# Edits to a minibinder against an AAA+ ATPase domain

The target is an ORC1/DEAH AAA+ ATPase domain-containing protein from Actinomycetes.

Target sequence: MCRVQFRARPTPRDIRHTLFDALGVAGVPPLRPIEFDQTLKTVLSERFRVLVCDEAQWMSRECFEYWRHLWDDRRTDIAIVFVGGGDCYHVLSREPMLSSRVYVWQEFRRMTPEQVLRVIPAFHPVWDHTDPDVLSFADAHAGHGNFRSWAKLTAHTVRALQRLDRDRIDREVLGSVFAKMSGRSG

Starting binder sequence: RDPRIVLILTDPDDEDDDENSVILIYSKNKETDNLKVDMYVYDGGEIDSLTFTSKPKTVKEFLELVLGQ

Predicted structure:
Amino acid sequence: MCRVQFRARPTPRDIRHTLFDALGVAGVPPLRPIEFDQTLKTVLSERFRVLVCDEAQWMSRECFEYWRHLWDDRRTDIAIVFVGGGDCYHVLSREPMLSSRVYVWQEFRRMTPEQVLRVIPAFHPVWDHTDPDVLSFADAHAGHGNFRSWAKLTAHTVRALQRLDRDRIDREVLGSVFAKMSGRSG
Amino acid sequence: RDPRIVLILTDPDDEDDDENSVILIYSKNKETDNLKVDMYVYDGGEIDSLTFTSKPKTVKEFLELVLGQ
Repeated sequence: MCRVQFRARPTPRDIRHTLFDALGVAGVPPLRPIEFDQTLKTVLSERFRVLVCDEAQWMSRECFEYWRHLWDDRRTDIAIVFVGGGDCYHVLSREPMLSSRVYVWQEFRRMTPEQVLRVIPAFHPVWDHTDPDVLSFADAHAGHGNFRSWAKLTAHTVRALQRLDRDRIDREVLGSVFAKMSGRSG
Repeated sequence: RDPRIVLILTDPDDEDDDENSVILIYSKNKETDNLKVDMYVYDGGEIDSLTFTSKPKTVKEFLELVLGQ
């Protein structure tokens, strides 16, 4: 994942330079825009990257056209994520050039304990046969109604079940997961 | 190039958005019609990731589950 951030109202020139720096491209940026774009596209063709563009609600149509230009190139392998506060989703939904490549962001409010029991099993199948008491235990110790914490917990639990060759989640499995999530080297 | 839908879910408990987000990248497998999810969780200089098949059939269904309750 490659995160690029724009706090001011950027231009396409700003996007080129910020991408060049964030991608760690060696040397100096090409002076000619055509060469600059070809350099960036070559780097963006080397592997799949997620490009995170902050404060998207302030971007001009010209900036969105430039992002689409990079995205539509046959060589590039990218996903572009537009992030921002306020009505960012509504701004992006009005751009017809982005309609087939919709990106959504949302502030995620903390879940109640009841919401955890409903949402988490519907999110990932690893929780399908887990007693509500075990889910509540995990929420009390690690999840805390926070979806990011639960997403991390889910990833570690899938790996723990594979490592332990287990198919059921219990408090013992979760105890191993909690130890791993506390930053201990595996 | 296959369409991708990307979700970013920001963490309300952390004021530093750069390090505290979940990124879900949805793509449709045209052969199986399954909705694939690539999940990335950024946490203090480490990225946890997981690839799985989405249980909700659409991204809209997932968002309604998480946000609408």

All structures and binding effects described here, however plausible, are computed rather than measured.

## 1. L65Y/L67E

In the starting design, the initial running best, helix residue Leu65 contacts target Val119 and Ala122, and Leu67 contacts target Gln106. The sequence containing L65Y/L67E is predicted to bind more loosely. Tyr65 keeps only Ala122 and Glu67 grazes Gln106, suggesting poorer nonpolar packing along the binder's helix.

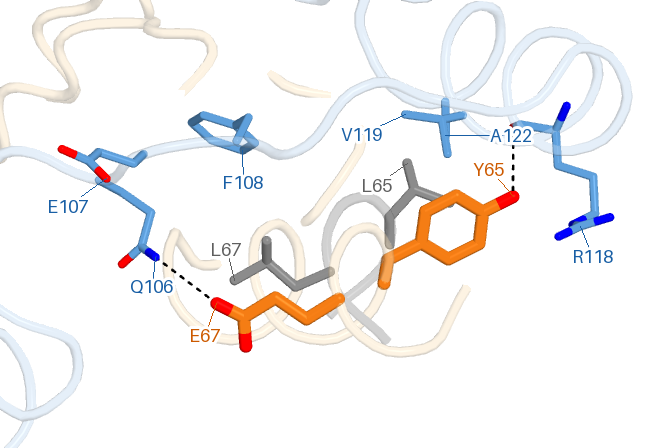
L65Y/L67E beside target Gln106, Val119 and Ala122, with old side chains gray, new ones orange and target residues blue. These views use one predicted model apiece and draw its polar contacts as dashes; the text counts only contacts that most of the models share.

## 2. I5E/I23S/F62Y

Binder Ile5 grazes target Val102, Ile23 contacts target Met1, and Phe62 lies against target Phe123 and Phe147. Judged against the running best, this variant's predicted hold is far looser. No reliable pose emerges. All three edits add polarity, which may disrupt packing or folding.

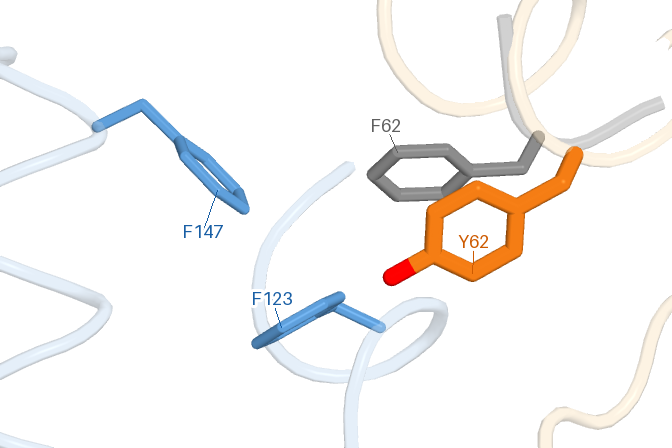
F62Y with target Phe123 and Phe147, the variant overlaid on the earlier pose.

## 3. Y42I/F62Y

The backbone of binder Tyr42, in strand 3, hydrogen-bonds to target Arg148, while Phe62 meets the two target phenylalanines. In this model, Y42I/F62Y appears to leave the binder worse at binding. Ile42 makes no lasting contact, and Tyr62 bonds to the backbone of target Phe123 but leaves Phe147. Satisfying the hydroxyl may displace the ring.

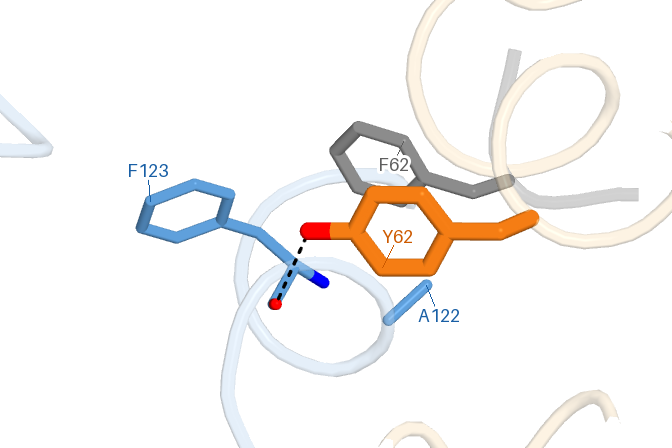
F62Y with target Ala122 and Phe123, the old binder overlaid on the new pose.

## 4. V66Y/Q69N

Binder Val66, in the helix, contacts target Phe108; terminal Gln69 has no stable partner. With V66Y/Q69N, the modelled complex weakens. Tyr66 additionally reaches target Met111, Val119 and Phe147, but the binder shifts and strand 1 loses backbone bonds to target Val104 and Phe108. The bulky ring may act as a wedge.

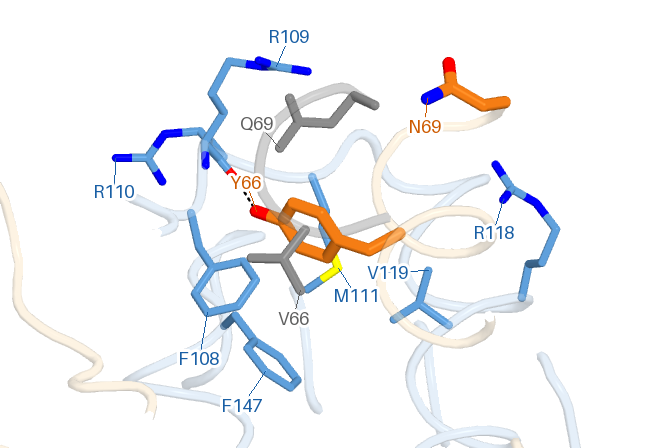
V66Y/Q69N with target Phe108, Met111, Val119 and Phe147.

## 5. I8V/D48E/P56L

Binder Ile8, in strand 1, contacts target Val81 and Val83 and pairs with the backbone of Val104 and Gln106. Binder Asp48 bonds to target His156, and Pro56 grazes target Ala122. These edits seem to diminish predicted affinity. Glu48 forms a salt bridge with target Arg159 and Leu56 meets Ala122, but Val8 retains only Val81. Lost strand pairing probably outweighs the gains.

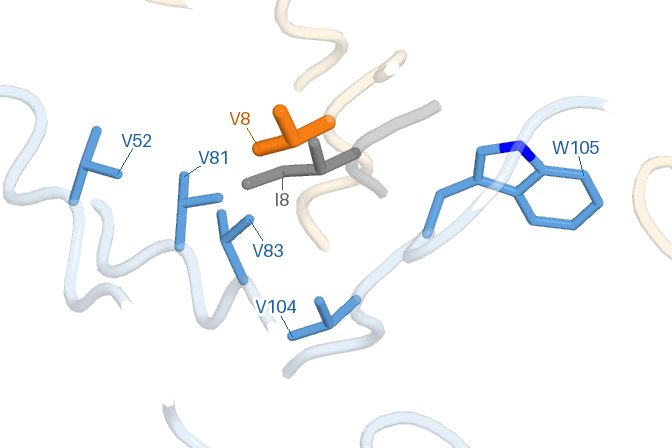
I8V with target Val81, Val83 and Val104.

## 6. D48N/K55Q/L67A

Binder loop residue Lys55 lies along target Ala122, His124 and Pro125 and forms a salt bridge with Asp128. Binder Asp48 and Leu67 meet target His156 and Gln106, respectively. Modelled in complex, this variant is seemingly a weaker binder. Gln55 keeps a hydrogen bond to Asp128, Asn48 turns to target Arg159, and Ala67 scarcely reaches Gln106. Lost charge pairing and loosened strand 1 bonds may both contribute.

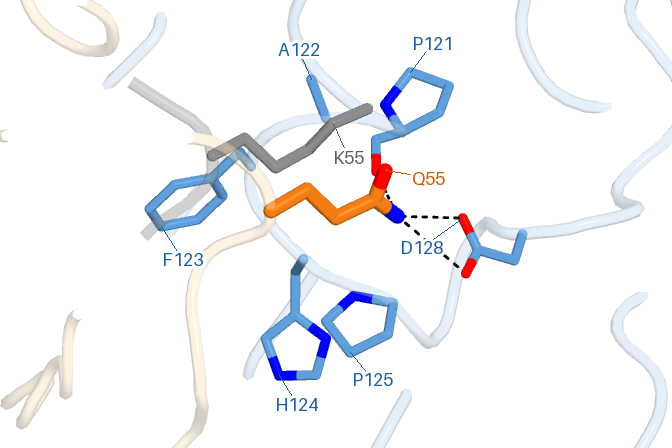
K55Q with target Pro121, Ala122 and Asp128.

## 7. I5M/I23G

Binder Ile5, in strand 1, brushes target Val102; Ile23, in strand 2, contacts target Met1. The sequence containing I5M/I23G is predicted to bind far more loosely. Its placement is uncertain. As in variant 2, position 23 loses a branched hydrophobic side chain, which may destabilize the binder's sheet.

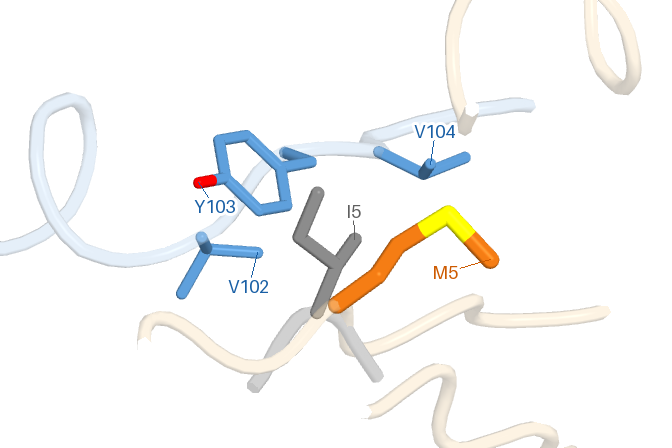
I5M with target Val102, Tyr103 and Val104.

## 8. S49R/F62Y/L67S

Binder Ser49, in strand 4, bonds through its backbone to target Arg159; Phe62 contacts target Phe123 and Phe147, and Leu67 target Gln106. Against the running best, the variant's computed hold is far looser. No dependable pose explains why, although F62Y recurs among weakened variants.

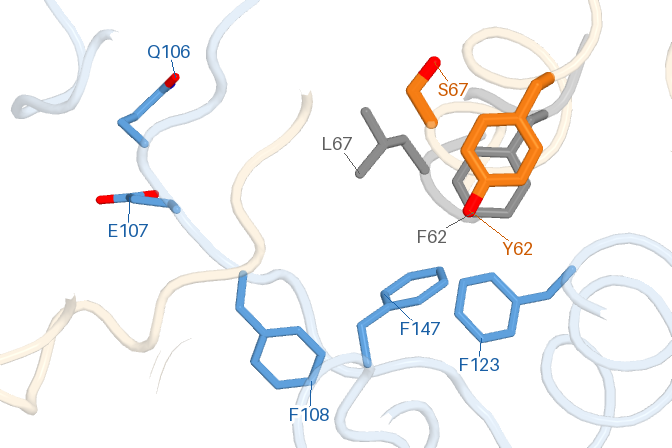
F62Y/L67S with target Gln106, Phe123 and Phe147.

## 9. R1L/V22I

Binder Arg1 grazes target Trp71 and Thr76, while Val22, in strand 2, contacts target Arg148 and Ala151. In this model, R1L/V22I appears to leave the binder much worse at binding. Leu1 finds no lasting partner and Ile22 keeps both neighbours, so the contacts do not explain the loss.

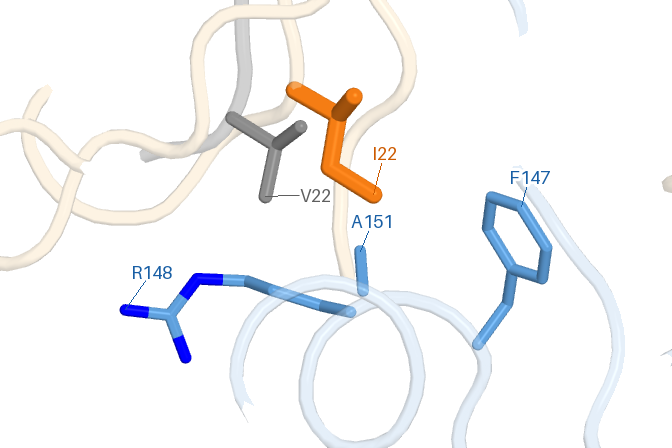
V22I with target Phe147, Arg148 and Ala151.

## 10. L9D/E19R/M39F

Binder Leu9, in strand 1, contacts target Phe108 and Phe147; Glu19 grazes target Arg148; Met39 meets target Phe123 and Ala151. With these edits, the predicted complex weakens. Phe39 adds Phe147 and Asp9 pairs with Arg148, but the binder shifts and strand 1 loses contacts with target Val81 and Val104. A carboxylate probably suits leucine's aromatic site poorly.

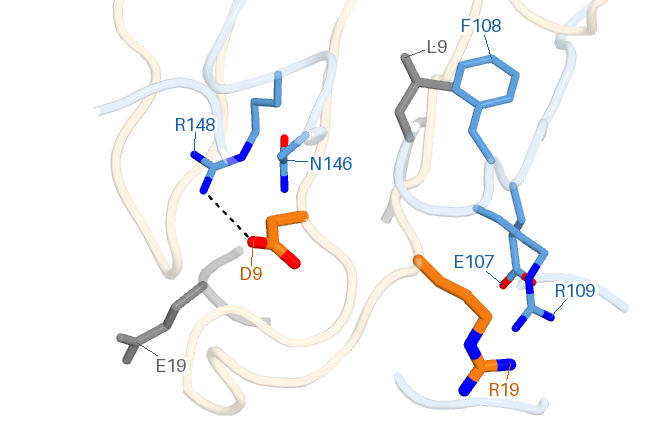
L9D/E19R with target Glu107, Phe108 and Arg148, the old binder overlaid on the new pose.

## 11. D11P/L50F

Binder Asp11, ending strand 1, bonds to target Asn146 and Arg148; Leu50, in strand 4, sits among target His124, Ala155 and Val158. D11P/L50F seems to diminish predicted affinity sharply. No trustworthy pose results. Proline removes a charge and a backbone donor, and phenylalanine may crowd its site; either could matter.

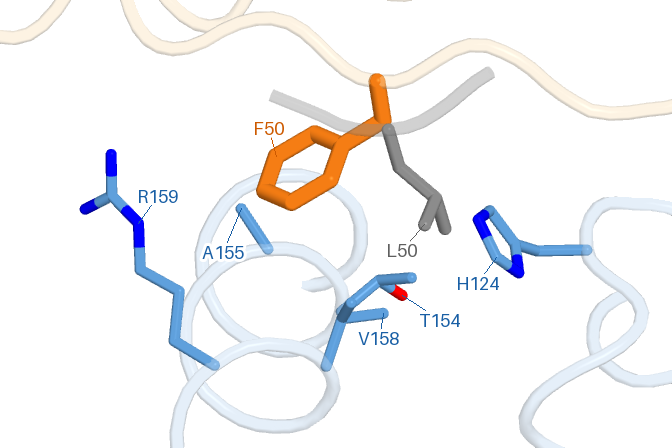
L50F with target His124, Ala155 and Val158.

## 12. V6F/I8F/L67N

Binder Val6 and Ile8 both contact target Val81 and pair with the Val104 backbone; binder Leu67 meets target Gln106. The modelled variant is seemingly a weaker binder. Phe6 adds target Ala79 and Ile80, and Asn67 bonds to Gln106, but Phe8 loses its packing and pairing. Together with variant 5, this suggests a narrow size tolerance at position 8.

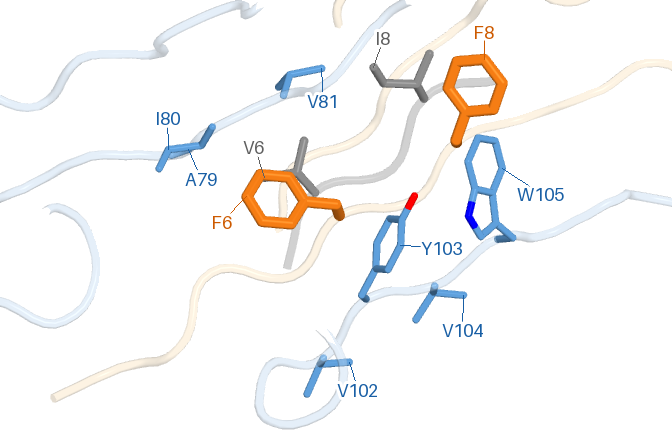
V6F/I8F with target Ala79, Val81, Tyr103 and Val104.

## 13. R1L/E19A/L65M

Binder loop residues Arg1 and Glu19 only brush the target, while Leu65 contacts target Val119 and Ala122. This sequence is predicted to bind about as tightly as the running best, which is retained. Leu1 meets target Asp77, Ala19 has no stable partner, and Met65 keeps Ala122. Tolerance of R1L here casts suspicion on V22I in variant 9.

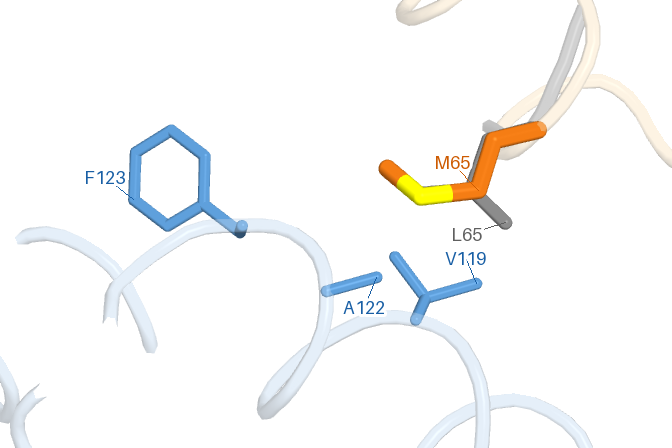
L65M with target Val119 and Ala122, the old binder overlaid on the new pose.

## 14. R4H/V41T

Binder Arg4 rests on target Phe48 and forms a salt bridge with Asp77; binder Val41, in strand 3, contacts target Ala151 and Lys152. Judged against the running best, the predicted hold is looser. His4 moves to target Trp71 and Arg101, and Thr41 keeps only Lys152. Losing either the salt bridge or the nonpolar contact could be responsible.

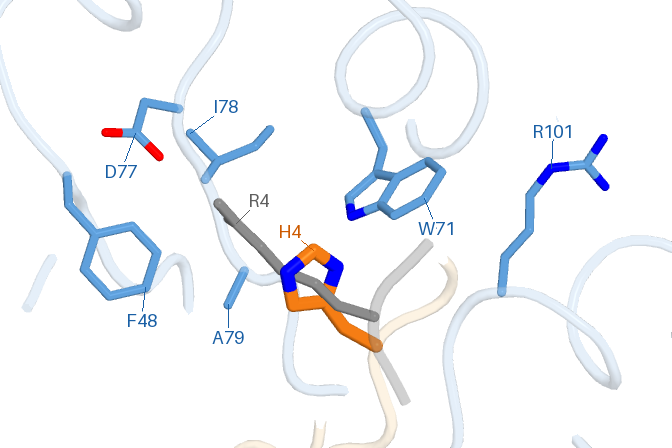
R4H with target Phe48, Trp71, Asp77 and Arg101.

## 15. I8Y/D11T/F52S

Binder Ile8 contacts target Val81 and Val83, Asp11 bonds to target Asn146 and Arg148, and Phe52, in strand 4, meets target Phe123 and His124. In this model, the edits appear to leave binding much worse. The binder cannot be placed reliably. Crowding at position 8, lost charge and lost aromatic packing are all possible causes.

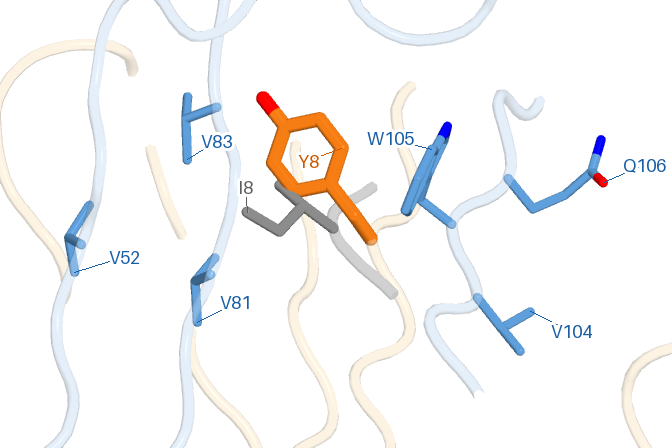
I8Y with target Val81, Val83 and Trp105.

## 16. R1M/F62V/L65V

Binder Arg1 is peripheral, whereas Phe62 and Leu65 together cover target Val119, Ala122, Phe123 and Phe147. Owing to these edits, the computed complex weakens greatly. No clear pose remains. Valines may be too short for this patch, and their branching disfavors helices.

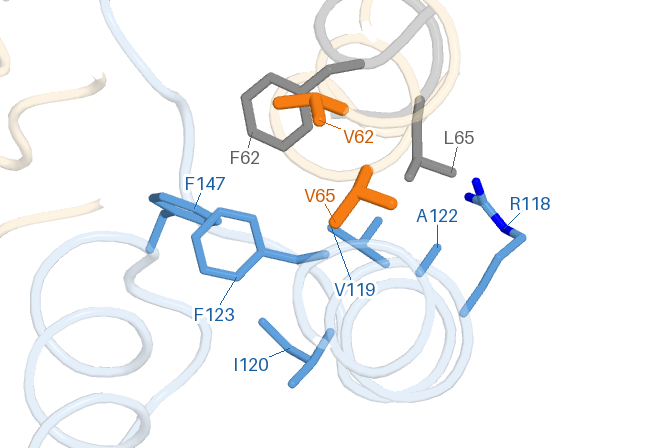
F62V/L65V with target Val119, Phe123 and Phe147, the variant overlaid on the earlier pose.

## 17. D48E/V66L

Binder Asp48, in strand 4, bonds to target His156, and Val66 contacts target Phe108. D48E/V66L seems to enhance predicted affinity, and becomes the running best. Glu48 forms a salt bridge with target Arg159, Leu66 contacts target Phe147 instead, and binder Val6 gains backbone pairing with target Val102. Both longer side chains may supply useful reach, leucine without tyrosine's bulk, though neither edit is isolated.

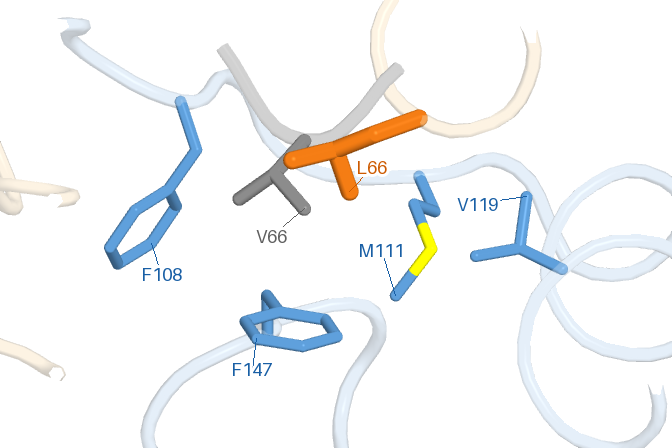
V66L with target Phe108, Met111, Val119 and Phe147.

## 18. P12V/D18E/S21A

In the running best, now carrying D48E/V66L, loop residues Pro12 and Asp18 contact target Glu107 and Gly85, respectively, and Ser21 grazes target Arg148. Modelled in complex, this variant is seemingly a stronger binder, and its edits are kept. Val12 lies against target Glu107, Phe108 and Arg109 and pairs with the Phe108 backbone, plausibly because valine has the amide hydrogen that proline lacks. Ala21 makes only glancing contacts, and Glu18 approaches the like-charged target Glu55, so not every edit necessarily helps.

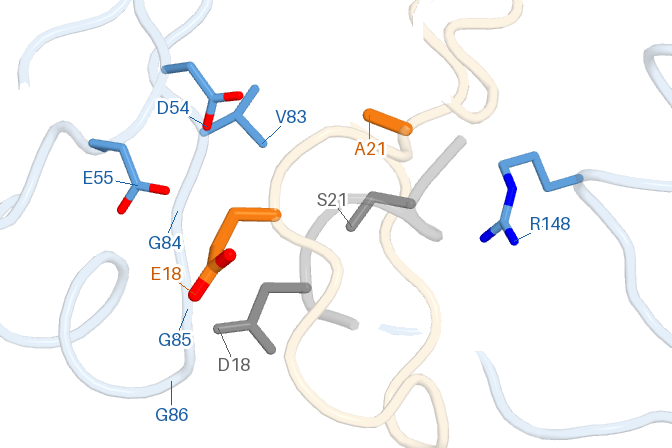
D18E/S21A with target Glu55, Val83, Gly84 and Arg148.

## What the target favors

The overall best design carries P12V/D18E/S21A/D48E/V66L and is predicted to bind far better than the start.

Final binder sequence: RDPRIVLILTDVDDEDDEENAVILIYSKNKETDNLKVDMYVYDGGEIESLTFTSKPKTVKEFLELLLGQ

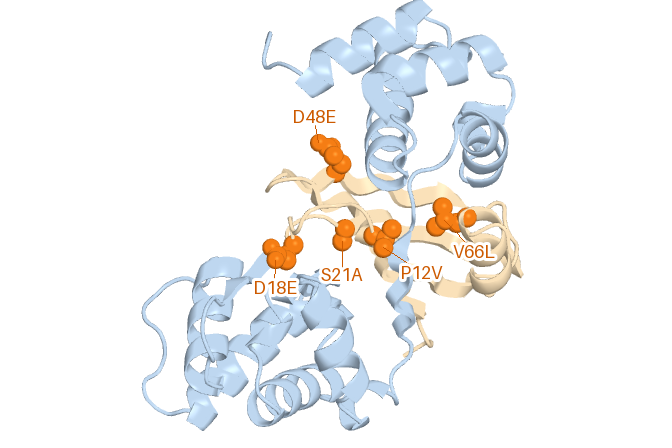
The final complex, with the target pale blue, the binder pale orange and the changed side chains as orange spheres.

Because the edits come in groups, individual preferences remain inferences. The predictions favor a binder whose first strand pairs along target Val102 to Phe108, with isoleucine at position 8, a hydrophobic leucine at 9 and a residue able to extend the pairing at 12. They also favor nonpolar cover around target Phe123 and Phe147 from binder Leu50, Phe52, Phe62, Leu65 and Leu66, with a compact Val22 against target Ala151. Complementary charges surround this core: binder Arg4, Glu48 and Lys55 meet target Asp77, Arg159 and Asp128, respectively, and acidic residues face target Arg148 and Lys152.

The predictions disfavor resizing binder Ile8, shrinking Ile23, placing charge at position 9 and introducing tyrosine at 62, 65 or 66. Added side-chain contacts appear not to compensate for lost backbone pairing.